Client: The target is a tautomerase domain-containing protein from Trichostrongylidae: MPMVRVATNLPDKDVPANFEERLTDLLAESMNKPRARIAVEMMAGQRIMHGGVRNPVVLIKVHILYL

My starting minibinder is: EIYVVKVDVDGLSLPIVYEVKNGKKFAYVPYVSFEEDDEDVLKKMKNINPEDVEKAFKEKGIDVEIDLHLNDDGTIDLDLVVEL

Consultant: Every structure and effect here comes from computer prediction, with nothing measured in a lab.

Client: Is the binder's Thr75→Gly variant worth synthesizing if I want tighter binding?

Consultant: Probably not; predicted binding looks unchanged. Thr75, on the binder's fourth strand, rests against target His63 and Leu65. Glycine only grazes target Ile64 and Tyr66, but binder Asn71 now meets His63, which may compensate. The starting design remains the parent sequence.

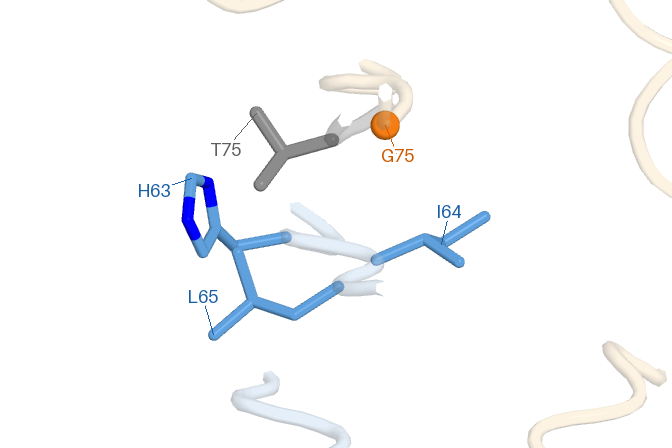
Thr75→Gly near target His63, Ile64 and Leu65, with the old side chain gray, the new one orange and target residues blue. Here and below, any dashes link polar atoms that lie close in one sampled model; the text goes by what most predictions agree on, which may be fewer bonds.

Client: Does binding get worse or better with Phe26→Met/Val82→Phe?

Consultant: Neither, according to the prediction, so the parent sequence stays. Loop residue Phe26 covers target Leu10, Val15 and Pro16. Methionine keeps only Pro16, which binder Glu19 stops touching. On the fourth strand, Phe82 retains the backbone hydrogen bond to target Val58 and adds contact with Ile60. Loss and gain may cancel.

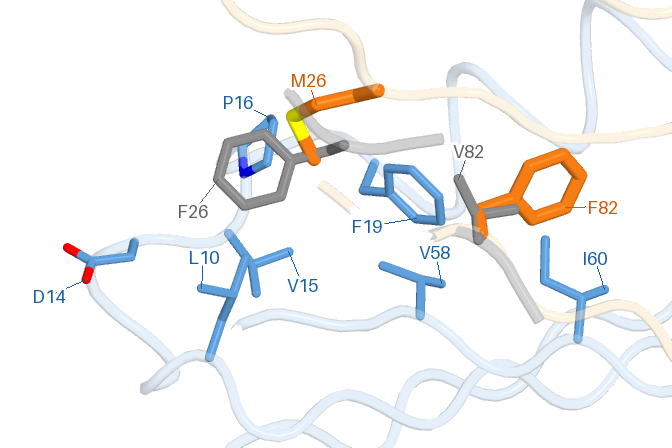
Phe26→Met/Val82→Phe with target Leu10, Val15, Pro16, Val58 and Ile60.

Client: What is the expected effect of Ile76→Val?

Consultant: Essentially none, and it is not kept. The shorter side chain loses target Tyr66, but the backbone hydrogen bond to target Ile64 survives. That suggests strand pairing matters more here than the extra methyl group.

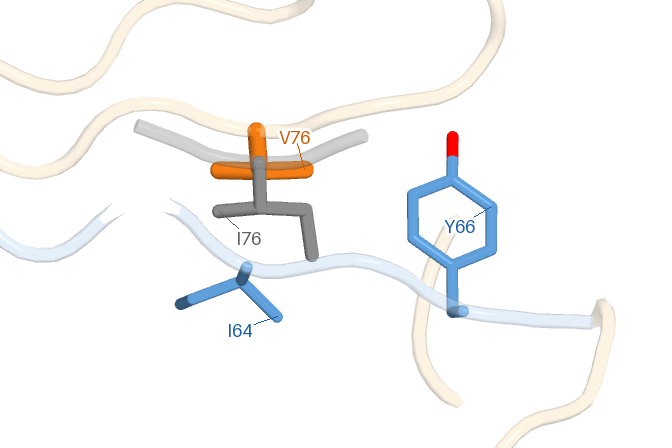
Ile76→Val beside target Ile64 and Tyr66.

Client: Is Phe26→His/Leu84→Ala worth making?

Consultant: No, it is predicted to bind worse. In the parent sequence, Phe26 covers the target's Leu10, Val15 and Pro16, while terminal Leu84 lies against its Leu10, Pro56 and Val58. The variant cannot be placed reliably, so its contacts are unknown. A more polar ring and a shortened side chain plausibly weaken this hydrophobic cluster, though either could be responsible.

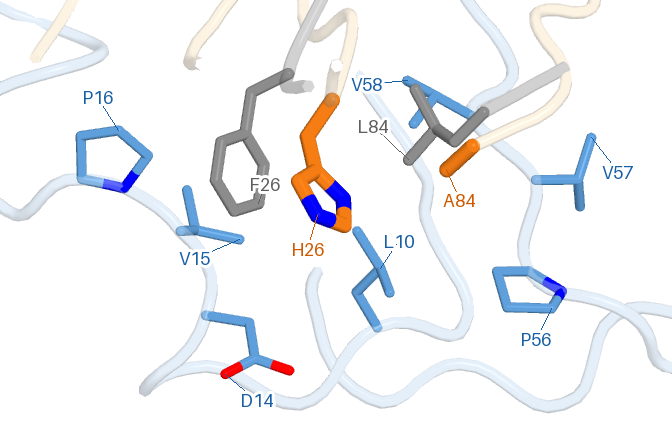
Phe26→His/Leu84→Ala with target Leu10, Val15, Pro16, Pro56 and Val58.

Client: Which way does Tyr28→Phe move binding?

Consultant: Neither way, as modelled. Both rings sit in a binder loop against Phe19 and Leu23 of the target's helix, so the hydroxyl appears dispensable. The parent sequence keeps tyrosine.

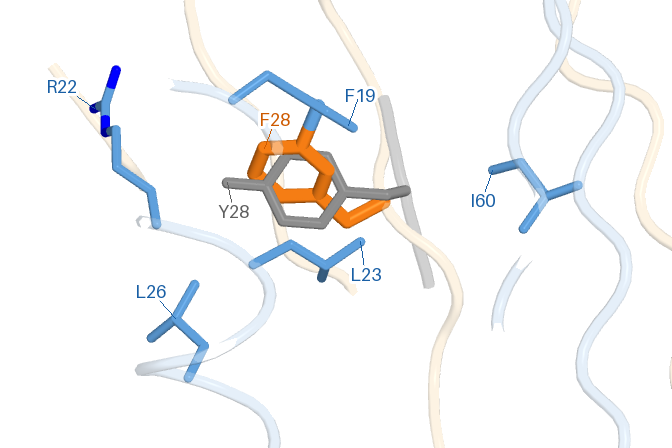
Tyr28→Phe beside target Phe19 and Leu23.

Client: What should I expect from Ala27→Glu?

Consultant: No predicted change, so alanine stays. It only brushes target Val58 and Ile60 from its loop, and glutamate makes no lasting target contact, perhaps keeping its charge away from those oily residues. Binder Tyr31 picks up target Ser30, without evident benefit.

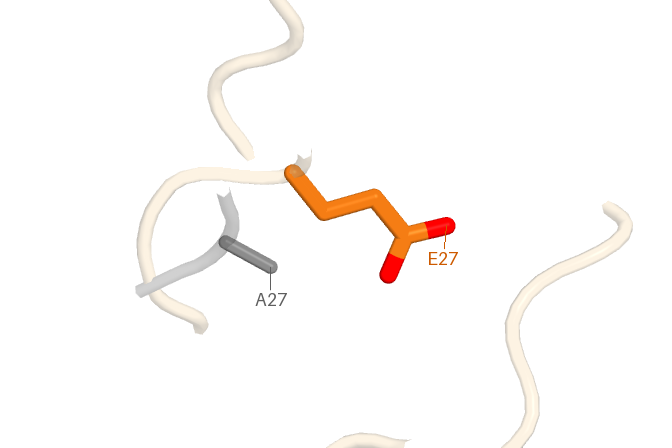
Ala27→Glu, with no target residue close enough to be drawn.

Client: Would Thr75→Ile be worth synthesizing?

Consultant: No, its predicted binding is weaker. Threonine contacts target His63 and Leu65, whereas the isoleucine variant has no trustworthy bound structure. Since glycine is tolerated, I infer that this spot accepts a small residue more readily than a larger hydrophobic one.

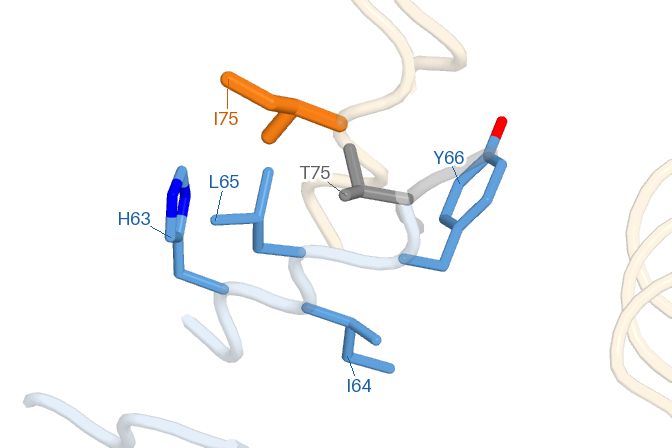
Thr75→Ile near target His63, Ile64, Leu65 and Tyr66.

Client: Is binding worse or better with Val32→Ile/Thr75→Ser?

Consultant: It is predicted to be better, and this becomes the parent sequence. Ser75 keeps target Leu65 and gives up His63. Loop position 32 shifts its faint contact from target Ser30 to Ile64, and binder Phe34 gains target Met31. The loop may settle more snugly, and serine fits the idea of limited room at 75, but neither mutation can be credited alone.

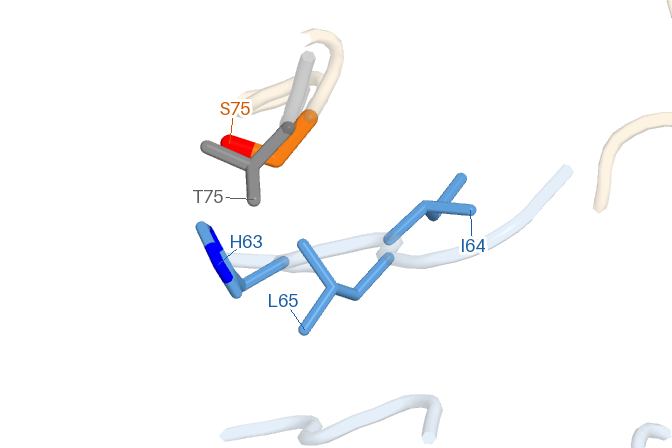
Thr75→Ser near target His63, Ile64 and Leu65.

Client: For my report, what is the expected effect of Tyr28→Ala/Asp38→Pro?

Consultant: It is expected to enhance binding, so both mutations are carried forward. Ala28 gives up the ring's contact with target Phe19 and just skims Ile60. In the binder's helix, Pro38 sits against target Leu67, which aspartate hardly reaches. Proline may suit that nonpolar neighbor better than a charge does, and removing the ring may let the loop approach more closely. Their shares cannot be separated.

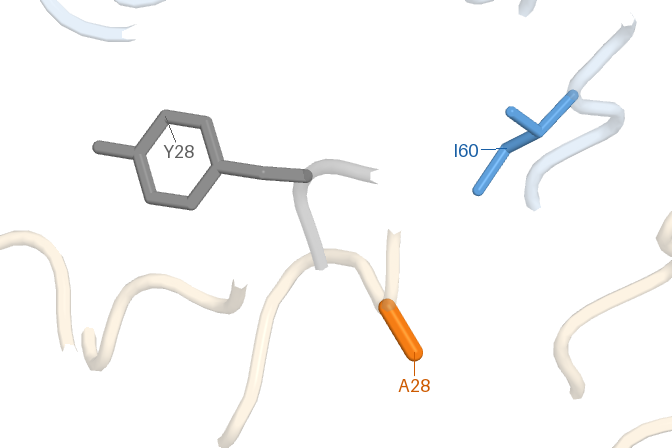
Tyr28→Ala near target Ile60, with the old binder laid onto the new pose.

Client: Should I synthesize Asp77→Asn/Val82→Ile?

Consultant: No, it is expected to bind worse than the new parent sequence. Both lie on the fourth strand. Asn77 still hydrogen-bonds to target His63, but loses aspartate's charge and its close packing there. Ile82 keeps the backbone bond to target Val58 and adds Ile60. A weaker His63 interaction or crowding at 82 could be the cause.

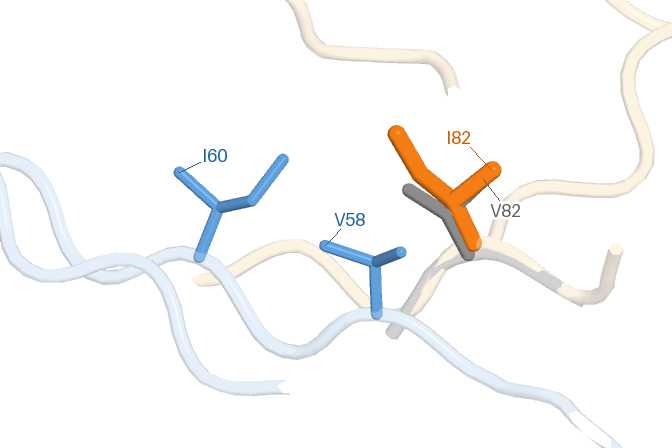
Val82→Ile beside target Val58 and Ile60.

Client: Does Val4→Leu/Ala27→Leu help or hurt?

Consultant: It hurts predicted binding, and is dropped. On the first strand, Leu4 loses valine's glancing contact with target Leu26. Leu27 presses on target Phe19 and Val58, which alanine only brushes, but binder Phe26 loses target Pro16. The added bulk may displace a more valuable neighbor.

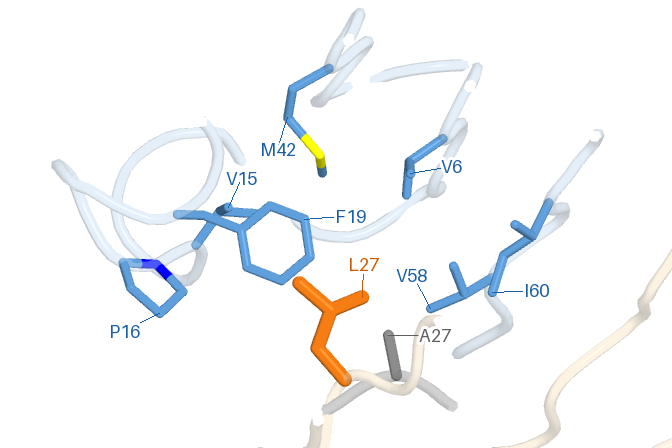
Ala27→Leu among target Pro16, Phe19, Val58 and Ile60.

Client: What is the forecast for Phe26→Trp/Glu65→Asp?

Consultant: It is expected to diminish binding, so it is set aside. Phe26 now touches target Leu10, Val15, Pro16, Phe19 and Met42, and tryptophan touches the same residues. On the third strand, Asp65 preserves glutamate's hydrogen bond to target His50. The contacts don't explain the decline.

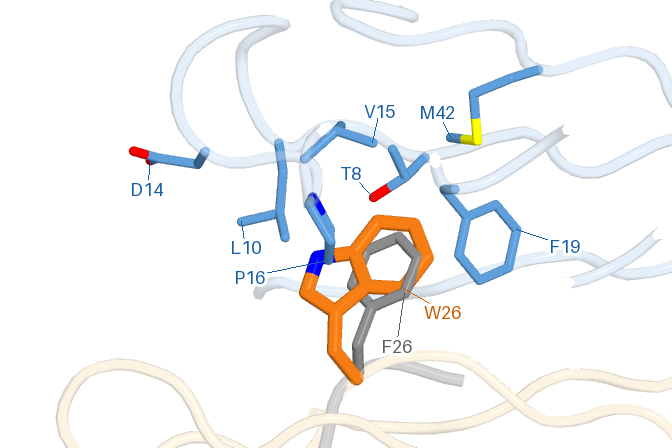
Phe26→Trp among target Leu10, Val15, Pro16, Phe19 and Met42.

Client: Is Ile2→His/Phe26→Tyr worth making?

Consultant: No, it is predicted to bind far worse. Near the binder's N-terminus, His2 keeps isoleucine's contact with target Arg22 and adds a hydrogen bond to it. Tyr26, however, meets only target Asp14 and Pro16, abandoning Leu10, Val15, Phe19 and Met42. I suspect the hydroxyl is poorly accommodated in that hydrophobic pocket, though histidine may contribute.

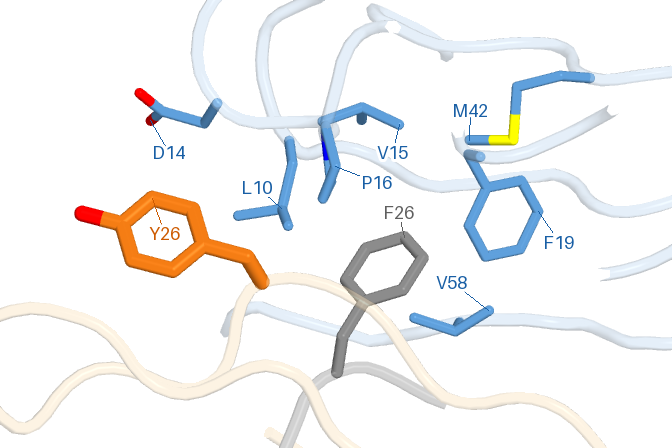
Phe26→Tyr with target Leu10, Asp14, Val15, Pro16, Phe19 and Met42.

Client: Does binding strengthen or weaken with Tyr31→Ser/Ile32→Leu?

Consultant: Modelled binding weakens, so neither is kept. The Tyr31 ring spreads over Leu27, Ser30 and Met31 of the target's helix, while serine scarcely reaches Ser30. Leu32, like isoleucine, makes only light contacts, including target Met31 and Ile64. Losing the ring's broad surface is the likelier cause.

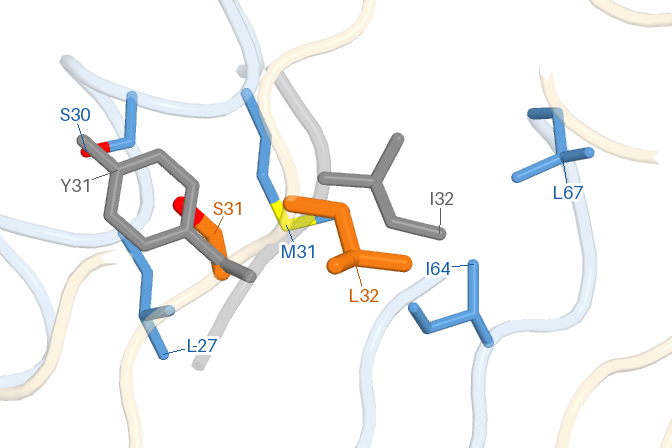
Tyr31→Ser/Ile32→Leu near target Leu27, Ser30, Met31 and Ile64.

Client: What effect do you expect from Ala28→Tyr/Val81→Ile?

Consultant: Diminished binding is predicted, and the parent sequence stands. The restored tyrosine reaches target Pro16 and Phe19, while Ile81 on the fourth strand meets target His50 and Leu59, just as valine does. This fits a preference for a small residue at 28, but extra bulk at 81 could also be responsible.

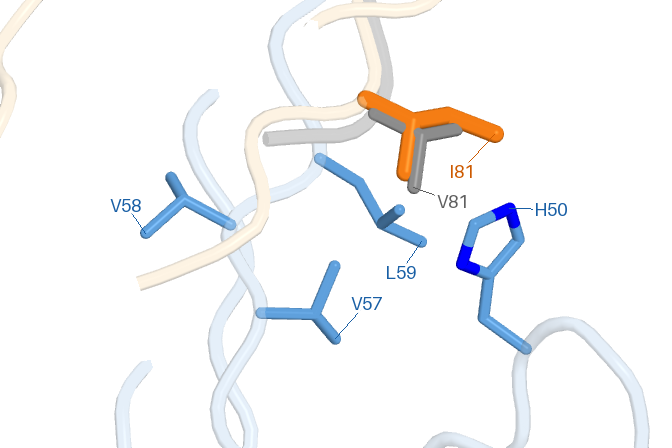
Val81→Ile beside target His50 and Leu59.

Client: Does Glu1→Gln/Leu80→Asp merit synthesis?

Consultant: No, its computed binding is far weaker. Glu1 only grazes target Arg22, but Leu80, midway along the fourth strand, both lies against target Ile60 and hydrogen-bonds to its backbone. No dependable complex emerges for the variant. Burying a charge in that hydrophobic seam is the more plausible problem, although this step does not isolate it.

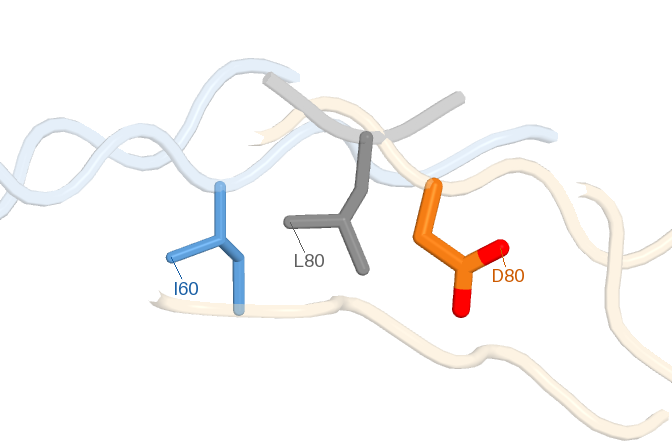
Leu80→Asp beside target Ile60.

Client: Is binding worse or better with Ile2→Phe?

Consultant: It is predicted to be far better, so the mutation is kept. Isoleucine contacts only target Arg22, whereas phenylalanine lies across Phe19, Arg22, Leu23 and Leu26. This mutation stands alone, so the gain is its own, presumably because a large nonpolar ring covers the hydrophobic face of the target's helix.

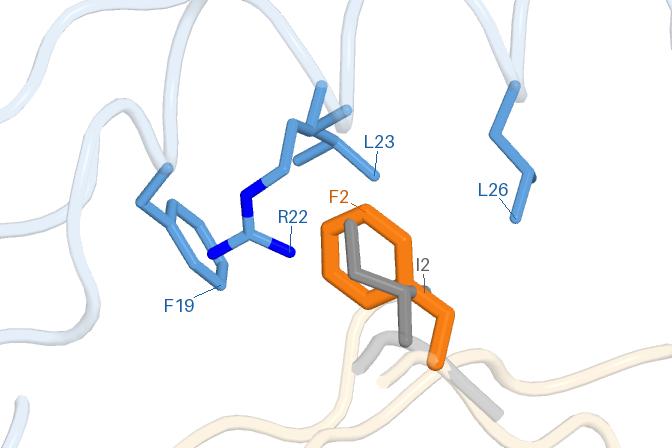
Ile2→Phe against target Phe19, Arg22, Leu23 and Leu26.

Client: Which design comes out best overall?

Consultant: The one carrying Ile2→Phe/Tyr28→Ala/Val32→Ile/Asp38→Pro/Thr75→Ser. Its interface is confidently modelled, and it is predicted to bind far better than the starting design.

Its sequence is: EFYVVKVDVDGLSLPIVYEVKNGKKFAAVPYISFEEDPEDVLKKMKNINPEDVEKAFKEKGIDVEIDLHLNDDGSIDLDLVVEL

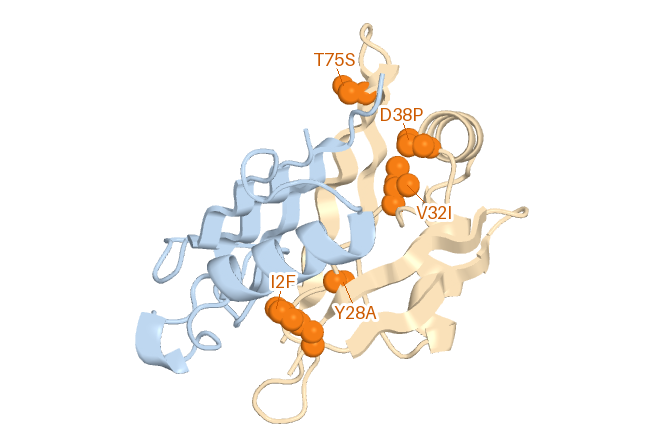
The final complex, with the target pale blue, the binder pale orange and side chains that differ from the start as orange spheres.

Client: What does this target want from a binder?

Consultant: The predictions favor a paired strand flanked by hydrophobic contacts. Binder residues 76, 78, 80, 82 and 84 form backbone hydrogen bonds to target Ile64, Val62, Ile60, Val58 and Pro56, with leucines at 80 and 84 adding nonpolar surface. Acidic side chains serve the strand's polar neighbors: binder Asp77 meets target His63, Asp79 pairs with Lys61, and Glu65 and Glu83 meet His50.

Aromatic rings appear to carry the flanks. The predictions favor phenylalanine at binder position 2 against the target's helix, phenylalanine at 26 in the pocket around target Leu10, Val15 and Phe19, and tyrosine at 31 over target Leu27 and Met31. Small residues seem to suit binder positions 27, 28 and 75, and Ile32 and Pro38 come with improved variants.

They argue against isoleucine at 75 and, less certainly because those mutations come paired, against a charge at 80, a more polar or larger ring at 26, leucine at 27, and trimming 31 or 84. Added contact does not always improve predicted binding, particularly when a neighbor loses its own.